Student: The target is a GIY-YIG domain-containing protein from Pseudomonadota.

Target sequence: MAWFVYLIECTDGSVYTGVAVDVERRYAEHAAGKGARYTRAHPPARLLARFPHPDRSSALKAEHAIKRLSASEKRALARQP

Starting antibody Fv: VH: QVQLVQSGAEVKKPGSSVKVSCKASGGFRLQLHISWVRQAPGQGLEWMGWIETLSDFSNYAQKFQGRVIITADESSNTAYMELNSLKSEDTAVYYCAKHAYTRDKGTGYIETGGLRIWGQGTMVTVSS VL: DIVLTQTPLSLPVSLGDQASISCRSSQSLLDDSDYNYLHWYLQKPGQSPKLLIYKASNRASGVPDRFSGSGSGTDFTLKISRVEAEDLGVYFCSQVTQLPTTTFGAGTKLELK

Structure prediction before any mutation:
């Protein structure tokens, strides 16, 4: 079972970082205003990227590290070929 | 352009350890995944493991579990591979390589997999 | 776990020939999104490997269009439409299973007759 760290680009240009097993379902929750305080205040525009991890612990460590990045740096992760 | 520059060749005795460095030019923060691959003389490529540099999460091939330690130091933009309890069979060129990211059209999925940028290799010779 | 079997192990050619290299996987490499996580590399003598093809059929940046990859599931092929001197070397297929494992085939040496 893979866990993902995912990035949501919000309509105001900010980038939200989260973790989930089912990223599509979690994104739908964010888009419906049921995801997190941040994305209720900063509506999602699109799913920008997702990165697989083998377990929840590794995904949470990665989420913590990625949350420290600027929005510009998070977009750079998503644009890498 | 990212370049990966590795430490120089080493000659080691059986039973000892080696630690090979891999420095990423152009910054380490966005070089999310680094793998280590070795190649014994005249032989094929053997994947050893990888590290996610931002989180220090590492995974190892089963063959190397317990003998290999892969680490990263963000402040110096350097990944390391340490191989312990060396045997003559560990004589090889050791490469670090950066994972390519591909983007799934339609879902935004970014997959790590192919090794696009490789270091120059570090020859480690284990002899008595 | 997953074994990649390359054939042939040695492929002697003349310049200008078409060349074809096979990679067979012991398990399907097709994911739920219909992607095949099989990659091809070329290692020229004295050099590090270079990525040629990723995800079965996509050429890496800078790779000439005479290289093409095909196949799905368990059977994959790398073709070179007209072999040039710079194409000589050892070709490896590789796969990424579920994280974290990566494996390589044993290699196919493309060499002059």
């Amino acid at each position: 079972m893979a866990w993902f760290v995912y990035l949501i680009e919000c309509t105001d240009g900010s980038v939200y970082t989260g973790v989930a097993v089912d990223v599509e379902r979690r994104y739908a929750e964010h888009a419906a205003g049921k995801g997190a305080r941040y994305t209720r205040a900063h509506p999602p525009a699109r799913l920008l990227a997702r990165f697989p991890h083998p377990d929840r612990s590794s995904a949470l460590k990665a989420e913590h590290a990625i949350k420290r990045l600027s929005a510009s740096e998070k977009r750079a992760l998503a644009r890498q070929p | 352009q990212v370049q990966l520059v590795q430490s120089g060749a080493e000659v080691k005795k059986p039973g000892s350890s080696v630690k090979v460095s891999c420095k990423a030019s152009g910054g380490f923060r966005l070089q999310l995944h680094i793998s280590w691959v070795r190649q014994a003389p005249g032989q094929g490529l053997e994947w050893m493991g990888w590290i996610e540099t931002l989180s220090d999460f590492s995974n190892y091939a089963q063959k190397f579990q317990g003998r290999v330690i892969i680490t990263a130091d963000e402040s110096s933009n350097t990944a390391y591979m340490e191989l312990n309890s060396l045997k003559s069979e560990d004589t090889a060129v050791y490469y670090c390589a950066k994972h390519a990211y591909t983007r799934d059209k339609g879902t935004g999925y970014i997959e790590t997999g192919g090794l696009r940028i490789w270091g120059q290799g570090t020859m480690v010779t284990v002899s008595s | 776990d997953i074994v990649l079997t390359q054939t042939p192990l040695s492929l002697p050619v003349s310049l200008g020939d078409q060349a074809s290299i096979s990679c067979r996987s012991s398990q399907s490499l097709l994911d739920d999104s219909d992607y095949n996580y099989l990659h091809w590399y070329l290692q020229k003598p004295g050099q590090s490997p270079k990525l040629l093809i990723y995800k079965a059929s996509n050429r890496a940046s800078g790779v000439p269009d005479r290289f093409s990859g095909s196949g799905s599931g368990t059977d994959f092929t790398l073709k070179i439409s007209r072999v040039e001197a710079e194409d000589l070397g050892v070709y490896f297929c590789s796969q990424v299973t579920q994280l974290p494992t990566t494996t390589f085939g044993a290699g196919t040496k493309l060499e002059l007759k």

All structures and effects discussed here come from computation, not from experiment.

Numbering each chain sequentially, the first design has heavy A100W and I110M, both in CDR-H3. The alanine grazes target P81, and the isoleucine rests on target A49, F51 and A78. What happens?

Tutor: It ranks about the same as the start, so neither mutation is kept. The tryptophan leans on target P81, while the methionine keeps target A49 and A78 but loses F51. A gain and a loss may cancel.

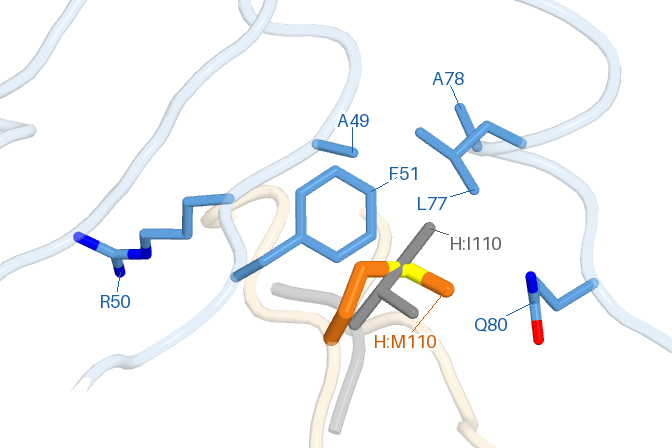
Heavy I110M near target A49, F51 and A78, with the old side chain gray, the new one orange and target residues blue. These views use one predicted model apiece and draw its polar contacts as dashes; a bond that most other predictions lack is treated as absent in the text.

Student: Heavy E52, in CDR-H2, hydrogen-bonds to target H53. What about E52L?

Tutor: That is predicted to destabilize the complex. No reliable pose emerges, but leucine's side chain cannot hydrogen-bond, which may explain the loss.

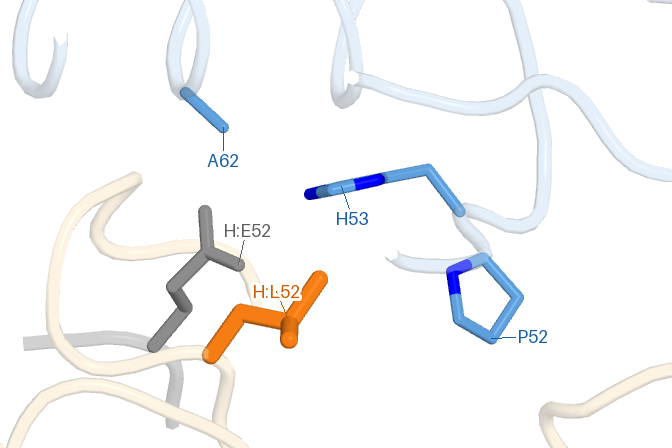
Heavy E52L with target P52, H53 and A62.

Student: Next come heavy Y101A in CDR-H3 and light L99M in CDR-L3. The tyrosine brushes target Q80 and P81, and the leucine sits against target P52.

Tutor: The pair underperforms the start in silico. Its placement is uncertain, so contacts cannot explain the result, and neither mutation can be singled out.

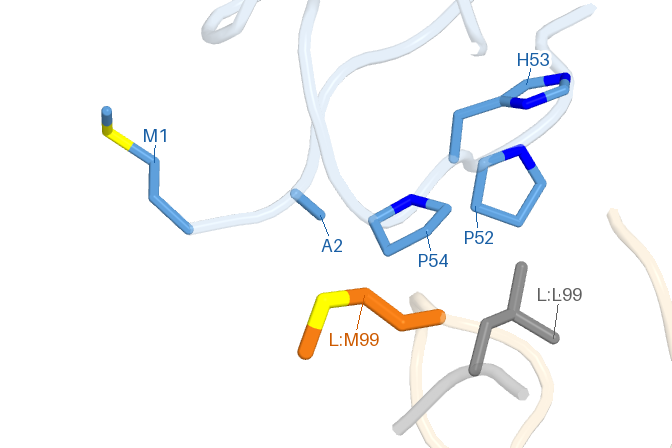
Light L99M with target P52, H53 and P54.

Student: And heavy R29A? This CDR-H1 arginine forms a salt bridge with target E73.

Tutor: The design is predicted to bind more weakly, so we keep the start. Losing the charge pair with nothing in return is a plausible cause, though there is no dependable structure to confirm it.

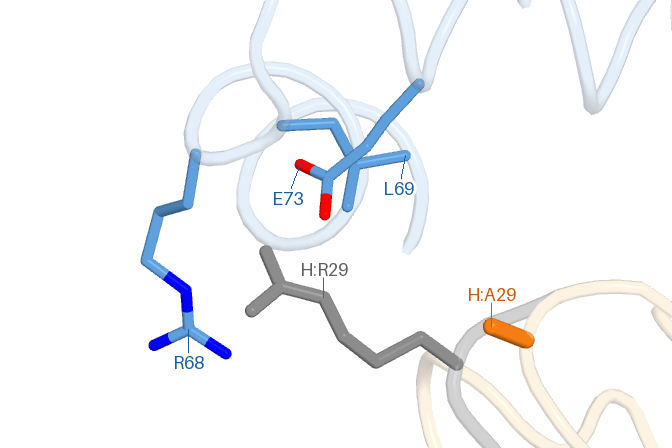
Heavy R29A with target R68, L69 and E73.

Student: How about heavy A100K with Y109W, both in CDR-H3? The alanine just reaches target P81, and the tyrosine lies against target F4, R50 and P52.

Tutor: Predicted binding is essentially unchanged, and the start stays. The pose is too uncertain to say what either new side chain touches.

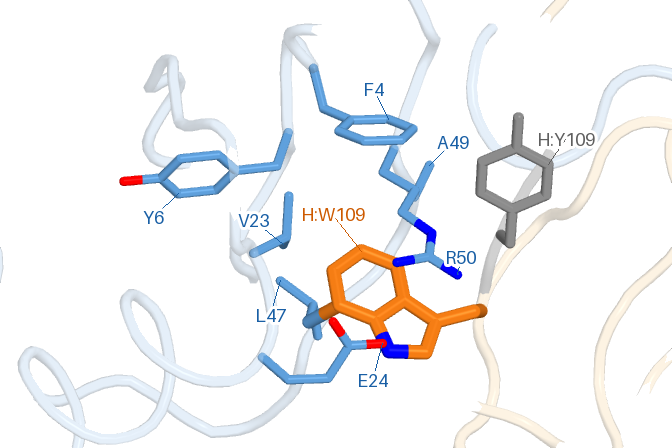
Heavy Y109W with target F4, E24, L47 and R50.

Student: Suppose heavy R29Y comes with heavy S55T and light L99Y. The arginine pairs with target E73, the CDR-H2 serine touches target K61 and A62, and the leucine meets target P52.

Tutor: This ranks far better and becomes the best design so far, with all three mutations carried forward. Heavy Y29 has no lasting target contact, so that salt bridge is dispensable here. Heavy T55 keeps the serine's contacts and adds a backbone hydrogen bond with target K61, and light Y99 covers target P52 and H53.

The pose also shifts. Heavy W50, L54 and Y101 now meet target P54, A65 and F51, respectively, while heavy F57 leaves target P54. Broader nonpolar packing probably helps, but no single mutation can take the credit.

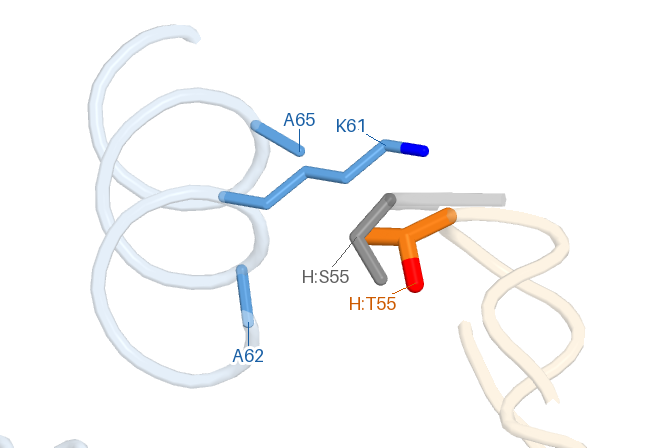
Heavy S55T with target K61, A62 and A65.

Student: Heavy L54, in CDR-H2, now rests on A65 in a target helix. What does L54I do?

Tutor: It is predicted to destabilize the complex greatly, so leucine stays. Isoleucine still touches target A65, but other contacts rearrange. Heavy L32, E52 and F57 gain packing, while heavy L30 leaves target E73, heavy T55 stops packing against target K61, and heavy K98 loses its hydrogen bond to the backbone of target P81. Branching closer to the backbone may change how the loop sits.

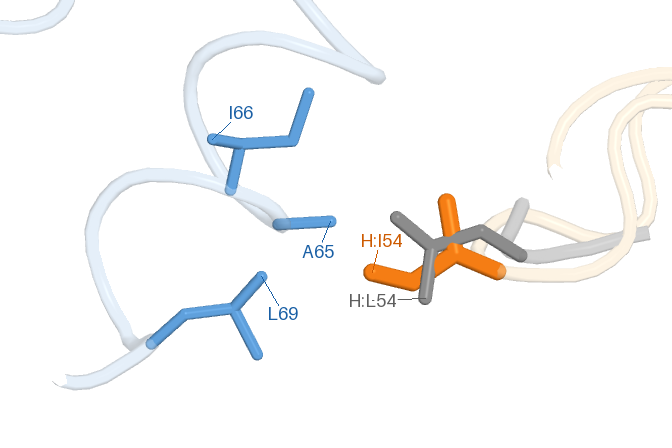
Heavy L54I with target A65, I66 and L69.

Student: Take heavy F28L, heavy Y109H and light S33D together. The CDR-H1 phenylalanine contacts target A76, the tyrosine covers target L47 and A49, and the CDR-L1 serine hydrogen-bonds to target E24.

Tutor: That combination ranks worse than the best design so far and is dropped. Light D33 forms a salt bridge with target R50, and heavy Q31 gains a backbone hydrogen bond with target Q80. Heavy L28 only skims target Q80, though, and heavy H109 lies on target L47 and R50. Shrinking two aromatic side chains may cost more than the new polar contacts return.

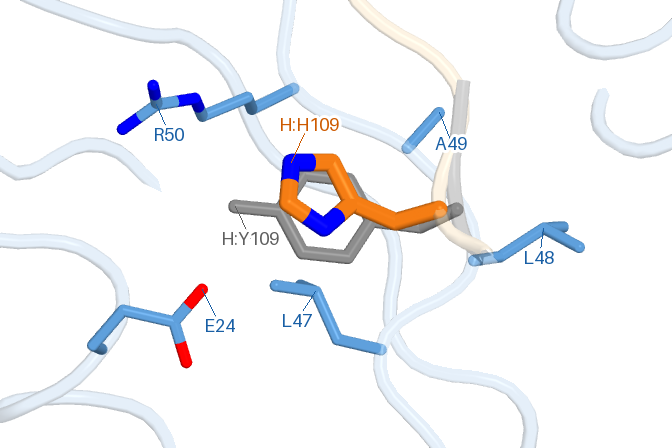
Heavy Y109H with target L47, A49 and R50.

Student: What about light P100L? This CDR-L3 proline sits against target P54.

Tutor: Predicted binding is much weaker, so proline is retained. The variant cannot be placed reliably. Proline restricts the backbone, and it may hold the loop in a shape that presents both itself and light Y99 to the target.

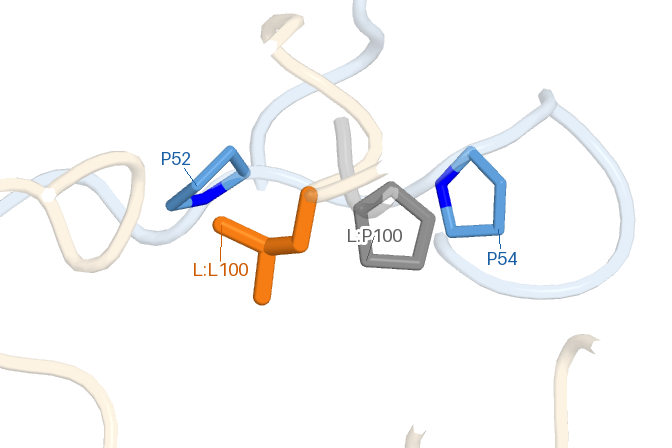
Light P100L laid onto the earlier design's pose, with target P52 and P54.

Student: Now heavy Q31T, N59R and R116F, one in each heavy CDR. The glutamine rests on target L77, the asparagine grazes target P54, and the arginine grazes target P81.

Tutor: In silico, the trio underperforms the best design so far, and none is kept. Heavy T31 makes a backbone hydrogen bond with target Q80, heavy R59 touches target P54 and pairs with D55, and heavy F116 finds no consistent partner. Heavy F57 gains target S57 and K61, while light S33 loses its bond to target E24. With so many gains, the contacts don't readily explain the decline.

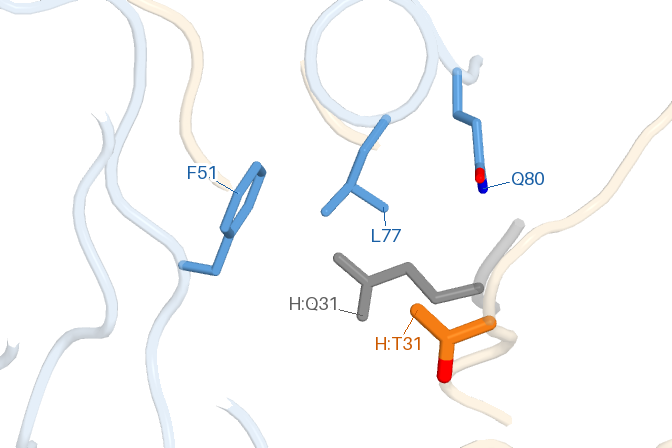
Heavy Q31T with target F51, L77 and Q80.

Student: And heavy F57Y with Y101L? The CDR-H2 phenylalanine contacts target S58, and the tyrosine lies on target F51, Q80 and P81.

Tutor: Together they are predicted to stabilize the complex, and both join the best design so far. Heavy Y57 hydrogen-bonds to target D55, presumably through its added hydroxyl, and spreads over target S57, S58 and K61. Heavy L101 keeps target F51 and Q80 and trades P81 for A78, a nonpolar neighbor that suits leucine.

Elsewhere, heavy Q31 gains a backbone hydrogen bond with target Q80, heavy N59 meets target P54, and light S33 loses its bond to target E24. Either mutation, or both, could account for the improvement.

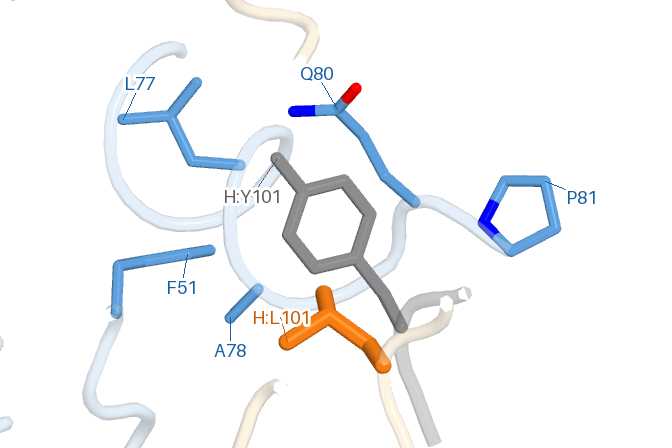
Heavy Y101L with target F51, A78, Q80 and P81.

Student: Consider heavy Q31P, heavy R116P and light Y99W. The glutamine has that backbone bond with target Q80, the arginine brushes target P81, and the tyrosine covers target P52 and H53.

Tutor: This design ranks far worse and is discarded. The tryptophan keeps the tyrosine's contacts and bonds to the backbone of target P52, but neither proline holds on to the target. Heavy L54 gains target I66, while heavy V2, L30 and Y57 lose target P81, E73 and K61, respectively. Proline is rigid and lacks a backbone NH, so it may distort these loops, though the tryptophan could share the blame.

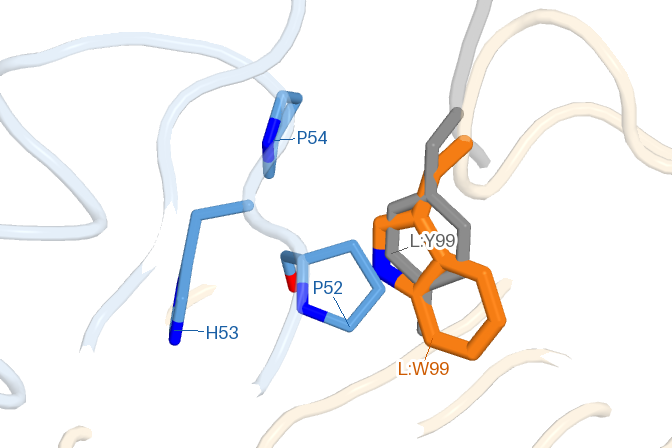
Light Y99W with target P52, H53 and P54.

Student: What happens with heavy Y57G and E111Q? The tyrosine bonds to target D55 and touches S57, S58 and K61. The CDR-H3 glutamate has a backbone-to-backbone hydrogen bond with target R50 and rests on P52.

Tutor: Weaker binding is predicted, so neither is adopted. Glycine gives up the tyrosine's contacts. Heavy Q111 touches and hydrogen-bonds to target R50, but without the glutamate's backbone pairing or its contact with target P52. Heavy L30 also leaves target L77 and light Y99 leaves target H53, while heavy L54 gains target I66. Both mutations could contribute to the loss.

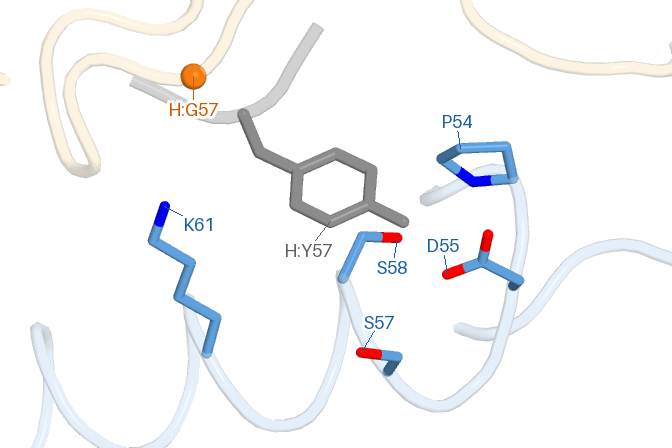
Heavy Y57G with target D55, S57, S58 and K61.

Student: And heavy E111I alone, replacing the same glutamate beside target R50 and P52?

Tutor: It underperforms by a wide margin in silico, and glutamate stays. Isoleucine leans on target R50 but loses the backbone bond and target P52. Heavy F28 gains target A76, and heavy N59 loses target P54. A branched, nonpolar residue may disturb the pairing with this target strand, and it offers no negative charge to complement the arginine.

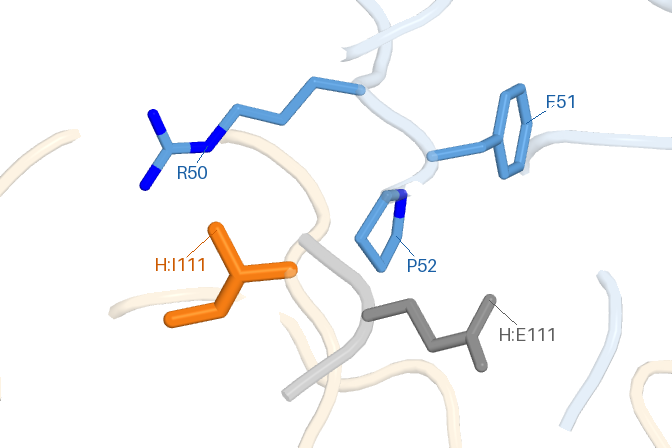
Heavy E111I with target R50, F51 and P52.

Student: What about heavy Q31Y? The CDR-H1 glutamine makes its backbone hydrogen bond with target Q80.

Tutor: This is predicted to bind more tightly and becomes the best design so far. Tyrosine keeps the backbone bond, nestles among target F51, H53, A62, I66 and L77, and hydrogen-bonds to H53. Heavy L30 loses target E73, and heavy T55 loses target A62. As the only mutation, it earns the credit, probably because its ring fills a largely nonpolar pocket between strand and helices while its hydroxyl finds a polar partner.

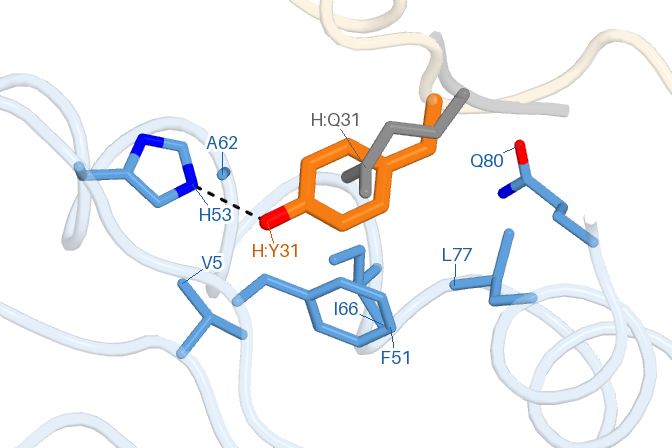
Heavy Q31Y with target F51, H53, A62, I66, L77 and Q80.

Student: Then take heavy F28S with light Y37F. The phenylalanine lies on target A76, L77 and Q80, and the CDR-L1 tyrosine just reaches target R50.

Tutor: The design ranks about level with the best design so far, and neither mutation is kept. Neither new residue stays in contact with the target. The phenylalanine's packing may matter less than it appears, though the paired mutation could mask a loss.

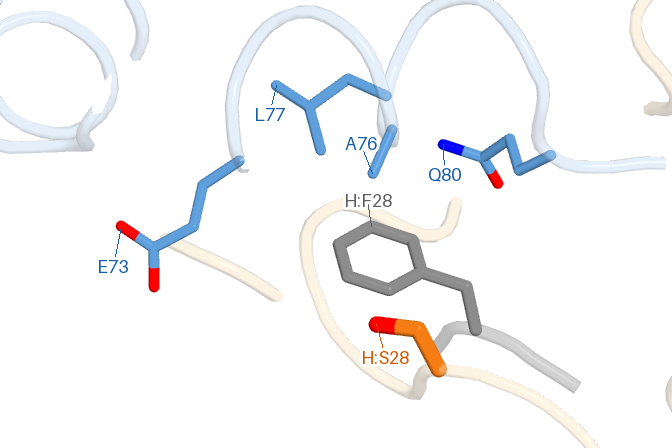
Heavy F28S with target A76, L77 and Q80.

Student: Which design is best overall?

Tutor: The one with heavy R29Y, Q31Y, S55T, F57Y and Y101L, plus light L99Y. It ranks far better than the start, and its interface is predicted with confidence.

Final antibody Fv: VH: QVQLVQSGAEVKKPGSSVKVSCKASGGFYLYLHISWVRQAPGQGLEWMGWIETLTDYSNYAQKFQGRVIITADESSNTAYMELNSLKSEDTAVYYCAKHALTRDKGTGYIETGGLRIWGQGTMVTVSS VL: DIVLTQTPLSLPVSLGDQASISCRSSQSLLDDSDYNYLHWYLQKPGQSPKLLIYKASNRASGVPDRFSGSGSGTDFTLKISRVEAEDLGVYFCSQVTQYPTTTFGAGTKLELK

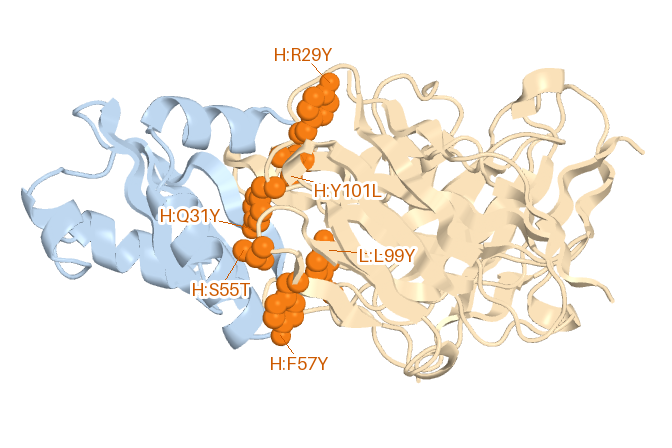
The whole final complex, with the target pale blue, the binder pale orange and side chains that differ from the start as orange spheres.

Student: So what does this target want from a binder?

Tutor: The predictions favor broad nonpolar packing with well-placed hydrogen bonds. The clearest case is tyrosine at heavy 31, in the pocket around target F51, H53 and I66. Favored as parts of combinations are heavy Y57 by target D55, heavy T55 on target K61, heavy L101 on target F51 and A78, and light Y99 over target P52 and H53.

They also favor keeping CDR-H3 along the target strand. In the final model, heavy Y109 rests on target L47 and R50 and bonds to E24, heavy I110 pairs its backbone with target L48 and R50, and heavy E111 forms a salt bridge with that arginine. Leucine at heavy 54, proline at light 100 and glutamate at heavy 52 are worth preserving too.

They argue against isoleucine at heavy 54 or 111 and, less directly, against new prolines at heavy 31 and 116 or cutting heavy 57 and 101 down to tiny residues. An extra salt bridge is no guarantee either, since the combinations that add one at light 33 or heavy 59 both rank worse.